# Reading a nanobody's interface with a cupin domain protein

The starting design is a 112-residue nanobody (VHH), modelled with all three CDR loops and part of its framework against a cupin domain protein from Alphaproteobacteria.

Target sequence: MPFPKFFADLPELDAPFDPAAVTARAIAGPEALAVFFEIHQDTSIAPHSHGDQWGMVIDGELHLKLEGEPRIFHPGESYDIPAGTVHSAFIPAGTRLLDVFAEPDRYKVKRG

Starting nanobody: EVQLVESGGGLVQAGGSLRLSCVASGITFKKFNAAWYRQPPGNERDWVATIMGGDISYADSVKGRFTVSRDNAKNTLYLQMNSLEPEDTATYYCWDSKYQIWGQGTLVTVSS

Computed backbone of the complex, before any changes:
Amino acid sequence: MPFPKFFADLPELDAPFDPAAVTARAIAGPEALAVFFEIHQDTSIAPHSHGDQWGMVIDGELHLKLEGEPRIFHPGESYDIPAGTVHSAFIPAGTRLLDVFAEPDRYKVKRG
Amino acid sequence: EVQLVESGGGLVQAGGSLRLSCVASGITFKKFNAAWYRQPPGNERDWVATIMGGDISYADSVKGRFTVSRDNAKNTLYLQMNSLEPEDTATYYCWDSKYQIWGQGTLVTVSS
């Protein structure tokens, strides 16, 4: 199921994702960036690291690998990715995620 | 057709340097995650480095010795490998997250 209609008013991110595969809309504050992801096509995220991230699966699933330890997260399950932790992911089409980055400039917000 | 082609591998003495190239056609590295992996003989494919937007991440085993860069005009990703060790011997692969495709690989052999 899609996010509520009013989410369409949230600004999109200027992020390194193919817009046909991923829609990312954000609420940005001075301390954090909250991002609502809609995955339209199967998407793989290469291993990488950054500041603290917390997230949860809203619908679908997340195949998350933290420092080589794989796990599948289901709706309502949350994941904590401490700063500096190398992680990668596979996200099937139809998945919706909420990710919160402690780095408010993790991704730039598009100006509409 | 989307293709990734690696080159620049060869035989090098320990302590030496090589620069690998990955030329992409049908995609643009600017918009997508790209990564270097390597597969040592008889072993699993290991992550080496990722470029995602403006961020670059390295595996601990190569940090400080390997550098990723990108030439947008040539649609090419580079891996500069310095202070090579025999343990760096592997086939090196370029990978793209959008299409989840691999190049054919380029062999690096580091002799003692």

Numbering runs sequentially along each chain rather than following an antibody scheme. The nanobody's Trp95 and Gln100 (CDR3) lie against the target's Ser44, and Trp95 also reaches its Ala46. Further along that stretch, framework Trp47 rests on target Pro47 and Val86, while Thr50, Met52 and Ser57 (CDR2) line target Ala46 through Ser49. The nanobody's Asp55 (CDR2) forms a salt bridge with target Arg106, and its Phe32 (CDR1) and Lys98 (CDR3) touch target Asp18.

Every structure here is computed rather than measured, as is every outcome, inferred from how a model rates the interface. Each step makes one mutation in the nanobody and is compared with the running best, initially the starting design.

## The surface around target Ala46

Step 1. What does tyrosine in place of Ala35, in CDR1, do?

Prediction: It scores far below the starting design. Ala35 only grazes target Ala46, and with tyrosine the model finds no reliable placement for the nanobody. There is probably too little room for a ring.

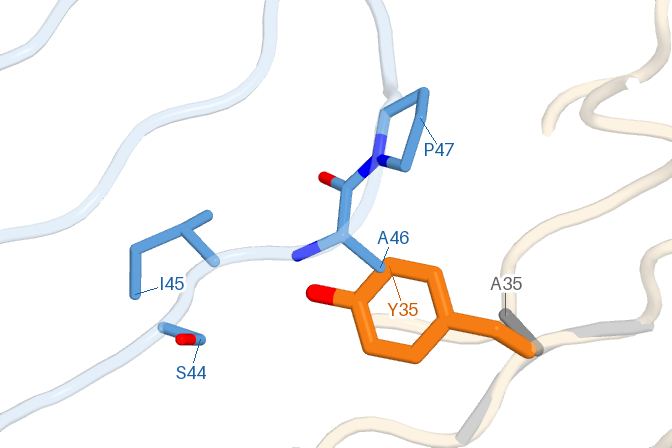
Tyrosine in place of Ala35, overlaid on the earlier pose near target Ser44 to Pro47, with the old side chain gray, the new one orange and target residues blue. Dashes in these pictures mark polar contacts in a single prediction; only those that persist from model to model count as bonds in the text.

Step 2. How does isoleucine in place of Thr50, in CDR2, fare?

Prediction: The variant falls far below the running best. Thr50 packs against target Ala46 and hydrogen-bonds to the backbone of target Pro47. Isoleucine is larger and has no hydroxyl, and either difference could explain why its pose is uncertain.

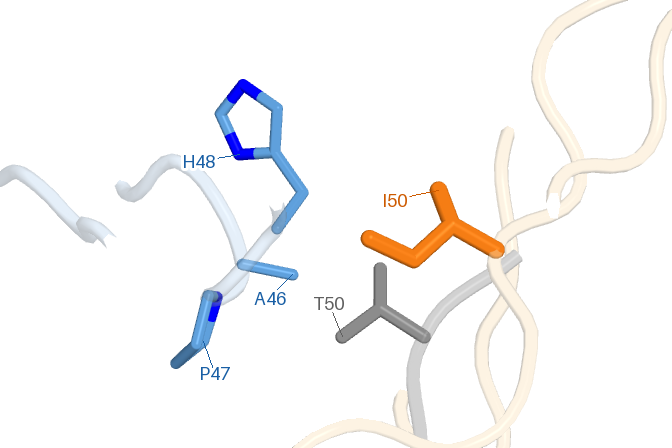
Isoleucine in place of Thr50, with target Ala46, Pro47 and His48.

Step 3. What follows from phenylalanine in place of Trp95, in CDR3?

Prediction: It scores below the running best. Tryptophan's double ring covers target Ser44 and Ala46. The single ring yields no dependable pose, suggesting that aromatic character alone is not enough.

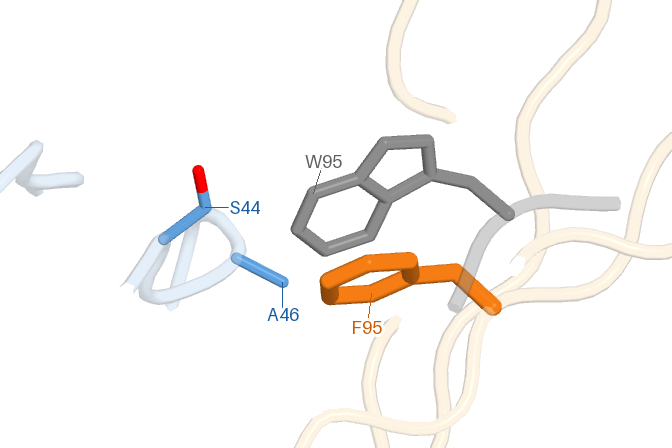
Phenylalanine in place of Trp95, with target Ser44 and Ala46.

Step 4. And tyrosine in place of Trp95?

Prediction: This scores about level with the running best, which stays. The nanobody sits differently, however. Tyr95 hydrogen-bonds to target Glu61 and lies against that residue, Ile72 and His74. The tie therefore does not show that tyrosine can do tryptophan's job at the original site.

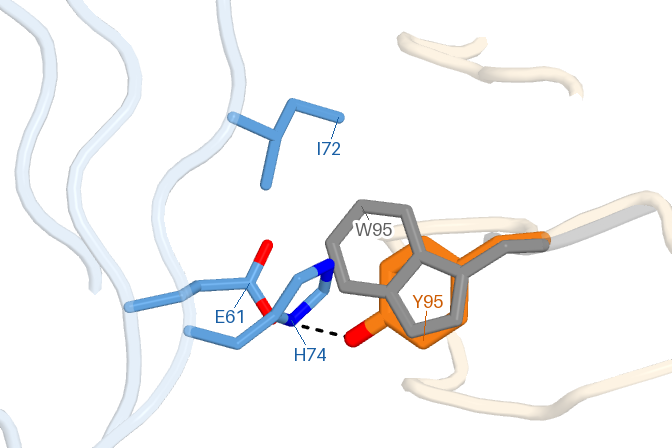
Tyrosine in place of Trp95, with the old binder overlaid on the new pose near target Glu61, Ile72 and His74.

Step 5. What about valine in place of Thr50?

Prediction: It lands far below the running best, and no trustworthy pose emerges. Valine has nearly threonine's shape, with a methyl group for the hydroxyl. Together with step 2, this points to the hydrogen bond with the target's Pro47 backbone as the likely requirement.

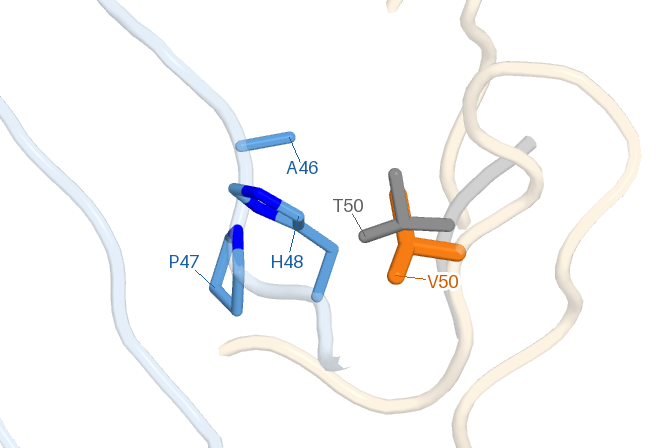
Valine in place of Thr50, with target Ala46, Pro47 and His48.

## The target's Arg106 and its Asp14 to Pro19 loop

Step 6. How does serine in place of Asp55, in CDR2, compare?

Prediction: It scores far below the running best. Aspartate's negative charge pairs with target Arg106. Serine is polar but neutral, so it cannot make that salt bridge, which may be why the model no longer settles on a pose.

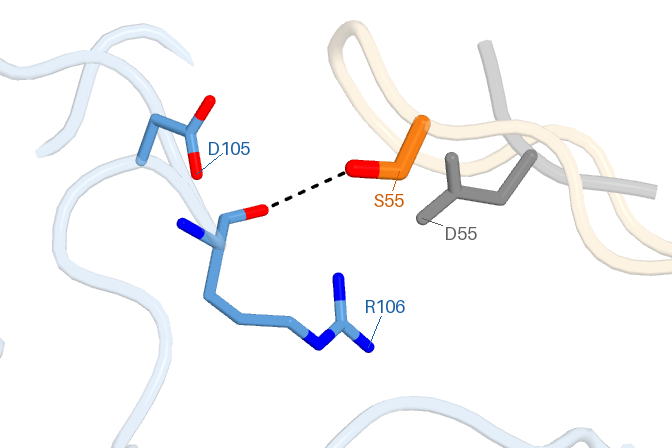
Serine in place of Asp55, with target Asp105 and Arg106.

Step 7. What happens with arginine in place of Lys98, in CDR3?

Prediction: It scores above the starting design and becomes the running best. Lysine rests against target Asp18, whereas arginine lies along target Pro16 and Phe17 and makes a backbone-to-backbone hydrogen bond with Asp18. Elsewhere, the nanobody's Thr50 gains contact with target His48, and its Ser57 adds a hydrogen bond to target Ser49. Arginine keeps the positive charge, and its broad, flat tip may suit this loop better.

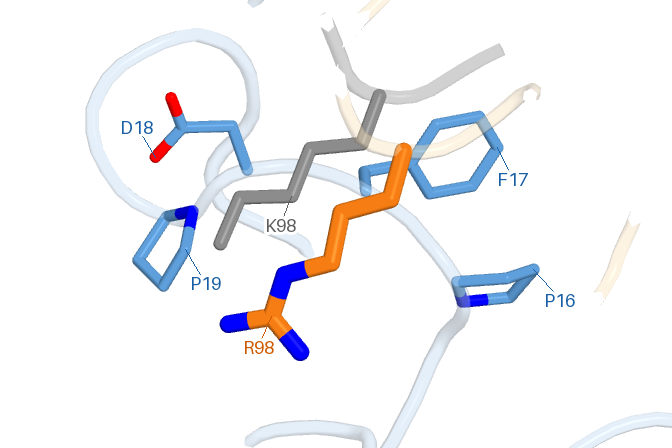
Arginine in place of Lys98, with the old binder overlaid on the new pose near target Pro16 to Pro19.

Step 8. With Arg98 carried forward, what does glutamine in place of Asn33, in CDR1, do?

Prediction: The variant scores above the running best and replaces it. Asparagine touches target Pro16. Glutamine, one carbon longer, hydrogen-bonds to the backbone of target Ser44 and Ala46 and packs against Ile45 and Ala46, so the extra reach probably brings its amide to these partners.

Other contacts shift too. Arg98 leaves target Pro16 and forms a salt bridge with target Asp18, Phe32 picks up target Phe17, Thr50 moves from target His48 back to Ala46, and Ser57 loses its added hydrogen bond.

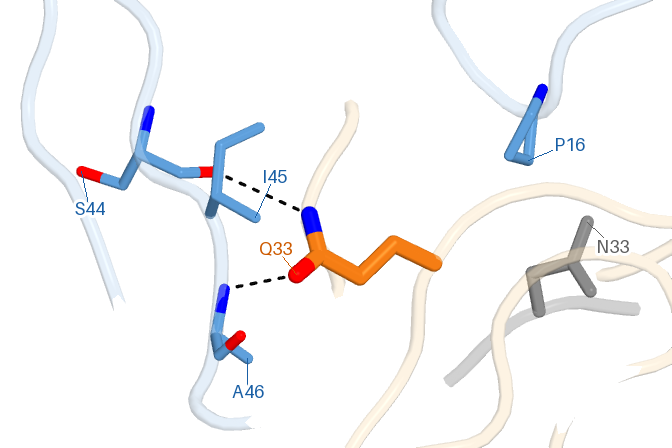
Glutamine in place of Asn33, with target Pro16, Ser44, Ile45 and Ala46.

Step 9. On the design carrying Gln33 and Arg98, how does tyrosine in place of Gly53, in CDR2, fare?

Prediction: It drops far below the running best. Gly53 just brushes target Pro16, and the tyrosine variant cannot be placed with confidence. The ring may crowd the target, or CDR2 may need a backbone shape that glycine adopts most easily.

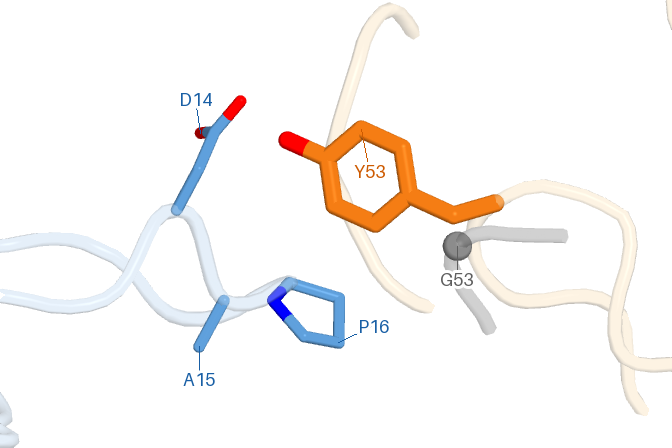
Tyrosine in place of Gly53, overlaid on the earlier pose near target Asp14, Ala15 and Pro16.

## The nanobody's CDR3 and CDR2

Step 10. What is the effect of serine in place of Trp95?

Prediction: The result is below the running best. Where tryptophan covers target Ser44 and Ala46, serine makes no lasting contact. Gln33 also stops packing against target Ile45 and Ala46, and Arg98 against target Asp18. The large ring may help seat the surrounding residues.

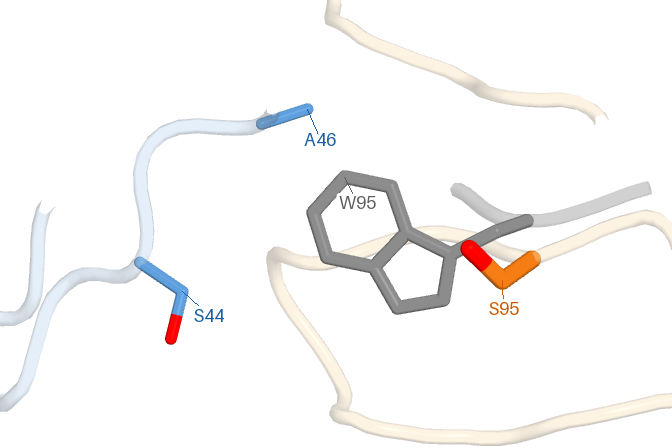
Serine in place of Trp95, with target Ser44 and Ala46.

Step 11. How does alanine in place of Asp55 compare?

Prediction: It scores below the running best. The salt bridge to target Arg106 disappears, and alanine finds no stable partner. Both neutral replacements lose ground, which suggests that the charge matters.

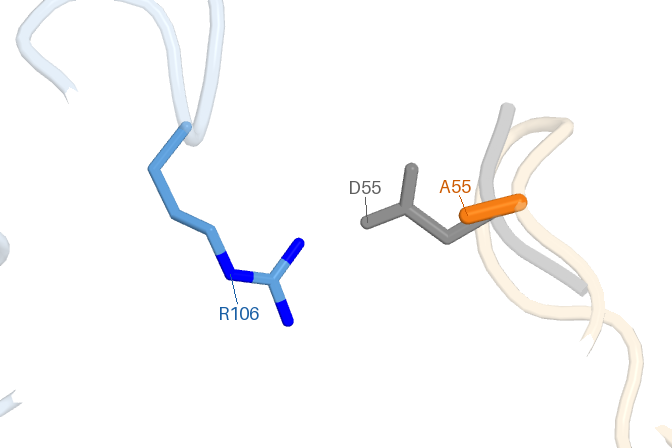
Alanine in place of Asp55, with target Arg106.

Step 12. What does phenylalanine in place of Trp95 do now that Gln33 and Arg98 are present?

Prediction: It scores far below the running best. Tryptophan's contacts with target Ser44 and Ala46 again give way to an uncertain pose. Size alone cannot explain why the drop exceeds that for the much smaller serine, and the contacts offer no answer.

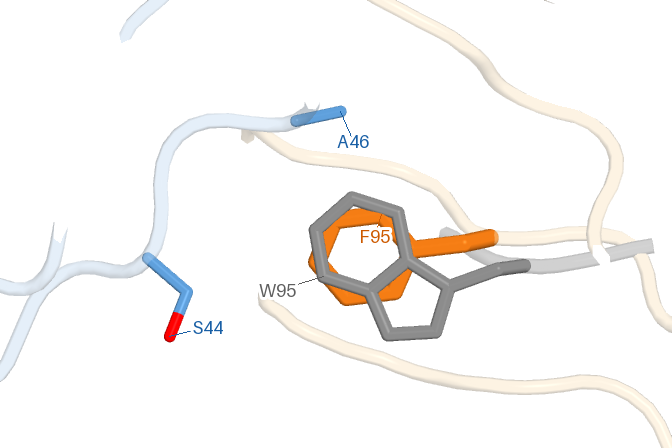
Phenylalanine in place of Trp95 in the design with Gln33 and Arg98, with target Ser44 and Ala46.

Step 13. What comes of glycine in place of Ser97, in CDR3?

Prediction: Scoring above the running best, this variant takes over. Neither serine nor glycine holds a contact with the target, so the effect appears indirect. Gln100 gains packing against target Ser44 and a hydrogen bond to its backbone. Gln33 gains a backbone-to-backbone hydrogen bond with target Pro16, while giving up packing against target Ile45 and Ala46. Glycine's flexibility may let CDR3 settle more comfortably.

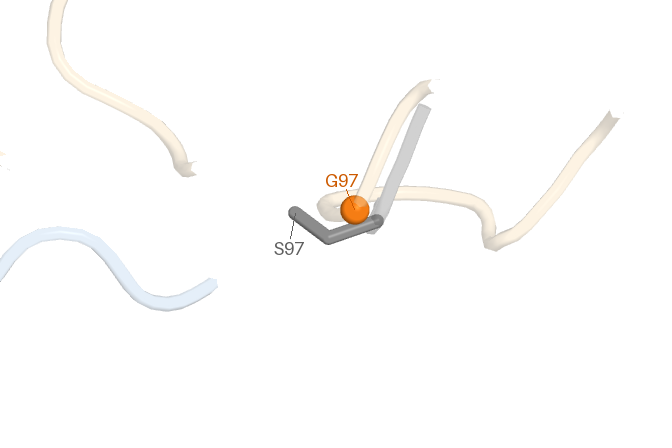
Glycine in place of Ser97, with no target residue close enough to be drawn.

## The target loops around His48 and Pro16

Step 14. With Gly97 also carried forward, how does threonine in place of Ser57, in CDR2, fare?

Prediction: The two designs score about the same, and Ser57 stays. Both side chains rest on target His48 and hydrogen-bond to the backbone of target Ser49. Threonine keeps the hydroxyl, and its extra methyl group seems to be tolerated.

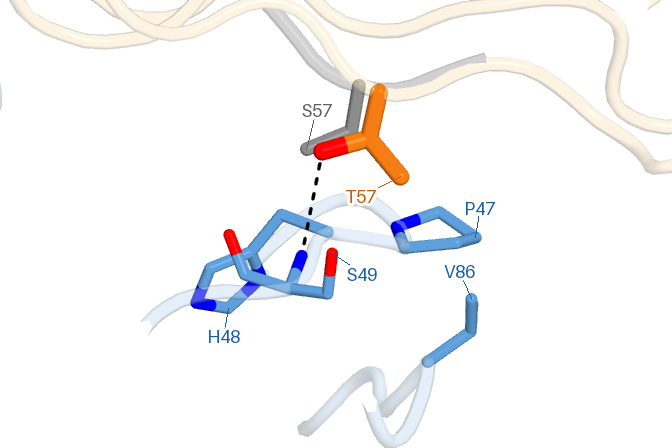
Threonine in place of Ser57, with target Pro47, His48, Ser49 and Val86.

Step 15. What about isoleucine in place of Phe32, in CDR1?

Prediction: It comes in below the running best. Phenylalanine spans target Pro16, Phe17 and Pro19, while isoleucine reaches only the first two. Gln33 also loses its backbone hydrogen bond with target Pro16. A flat aromatic face probably fits these proline rings better than a branched chain does.

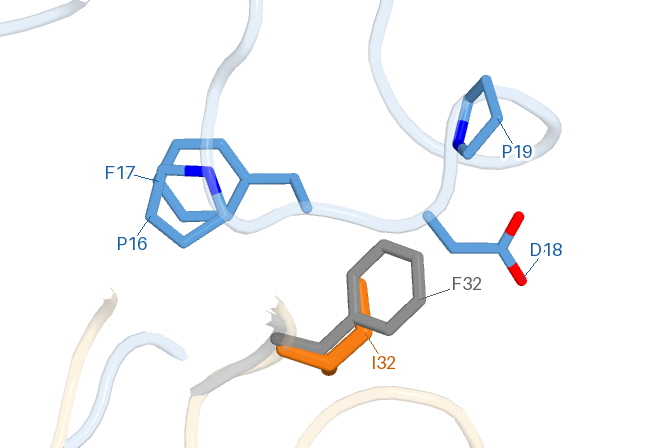
Isoleucine in place of Phe32, with target Pro16 to Pro19.

Step 16. How does threonine in place of Arg98 compare?

Prediction: This mutation scores below the running best. Threonine still touches target Asp18 and makes a hydrogen bond to the target's Pro16 backbone, but the salt bridge is gone. Phe32 loses target Pro19, and both Met52's packing and Gln33's backbone bond with target Pro16 are lost. A short, neutral side chain seems to hold this loop less well.

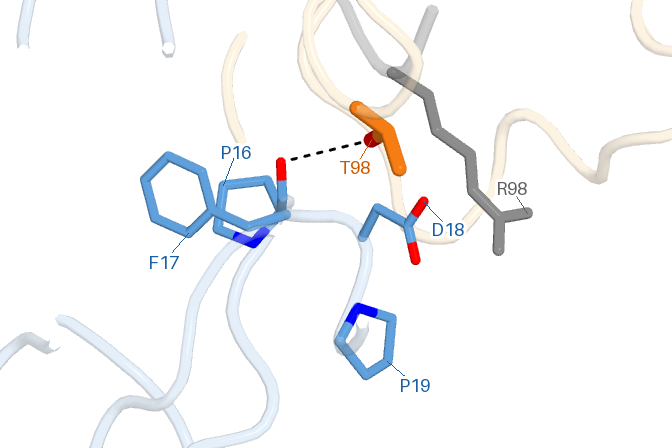
Threonine in place of Arg98, with target Pro16 to Pro19.

Step 17. What does tyrosine in place of Phe32 do?

Prediction: It scores roughly even with the running best, so Phe32 remains. Tyrosine covers the same target residues, Pro16, Phe17 and Pro19. Set beside step 15, this suggests that the ring is what counts and the hydroxyl adds little.

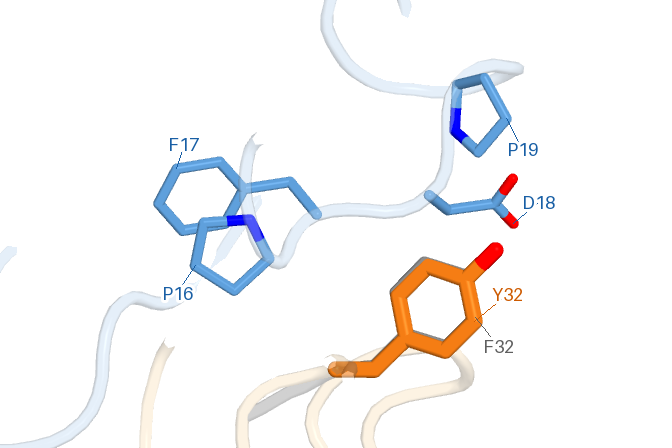
Tyrosine in place of Phe32, with target Pro16 to Pro19.

Step 18. What follows from aspartate in place of Ser57?

Prediction: The variant scores far below the running best and has no reliable pose. Serine and threonine can both donate a hydrogen bond to the target's Ser49 backbone. Aspartate normally cannot, and it may also put an unpaired charge against target His48.

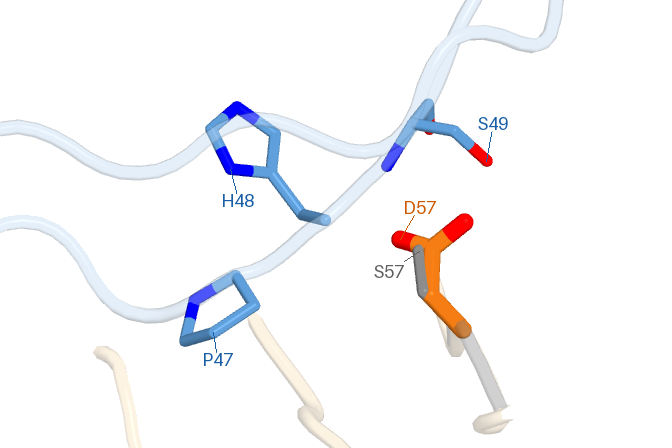
Aspartate in place of Ser57, overlaid on the earlier pose near target Pro47, His48 and Ser49.

Step 19. How does tyrosine in place of Gly53 fare with Gly97 present?

Prediction: Once more it scores far below the running best. Glycine's faint contact with target Pro16 gives way to an unresolved pose, as in step 9. Crowding and backbone strain both remain possible causes.

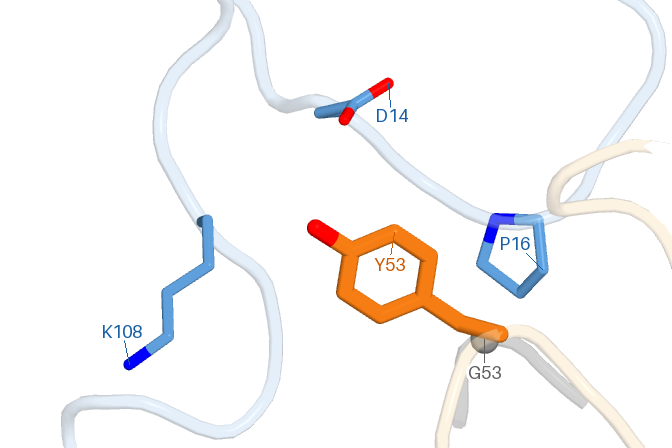
Tyrosine in place of Gly53, overlaid on the earlier pose near target Asp14, Pro16 and Lys108.

## The whole interface

The best design overall is the one from step 13, carrying Gln33, Gly97 and Arg98. It scores far above the starting design and its interface is modelled with confidence, though whether it really binds is unknown.

Final nanobody: EVQLVESGGGLVQAGGSLRLSCVASGITFKKFQAAWYRQPPGNERDWVATIMGGDISYADSVKGRFTVSRDNAKNTLYLQMNSLEPEDTATYYCWDGRYQIWGQGTLVTVSS

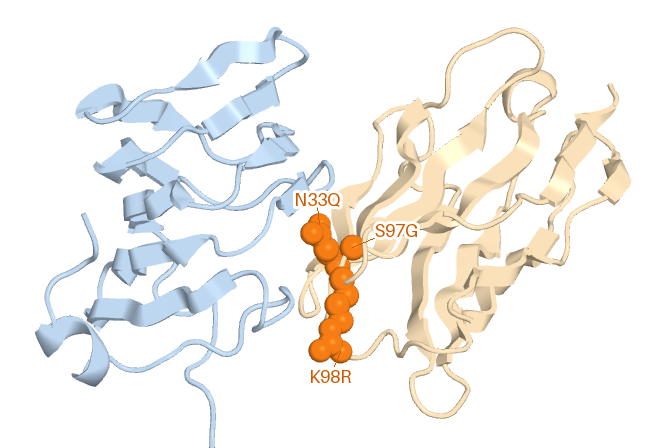
The final complex, with the target pale blue, the nanobody pale orange and the side chains that differ from the start as orange spheres.

## What this target wants from a binder

Along the target's Ser44 to Ser49 stretch, the predictions favor neutral side chains that hydrogen-bond to the backbone: glutamine at nanobody position 33, threonine at 50, and serine or threonine at 57. Tryptophan at 95 covers target Ala46, and glycine at 97 appears to help indirectly.

Against the target's Pro16 to Pro19 loop, they favor an aromatic ring at position 32, either phenylalanine or tyrosine. They also favor opposite charges facing the target's charged residues, with arginine at 98 for Asp18 and aspartate at 55 for Arg106.

The nanobody's Lys31 (salt-bridged to target Asp14), Trp47, Met52 and Gln100 also carry modelled contacts, but no step tests them.

The predictions disfavor tyrosine at 35 or 53, nonpolar replacements at 50, aspartate at 57, isoleucine at 32 and loss of the charge at 55 or 98. At 95, phenylalanine and serine score below tryptophan, and tyrosine matches it only in a different pose.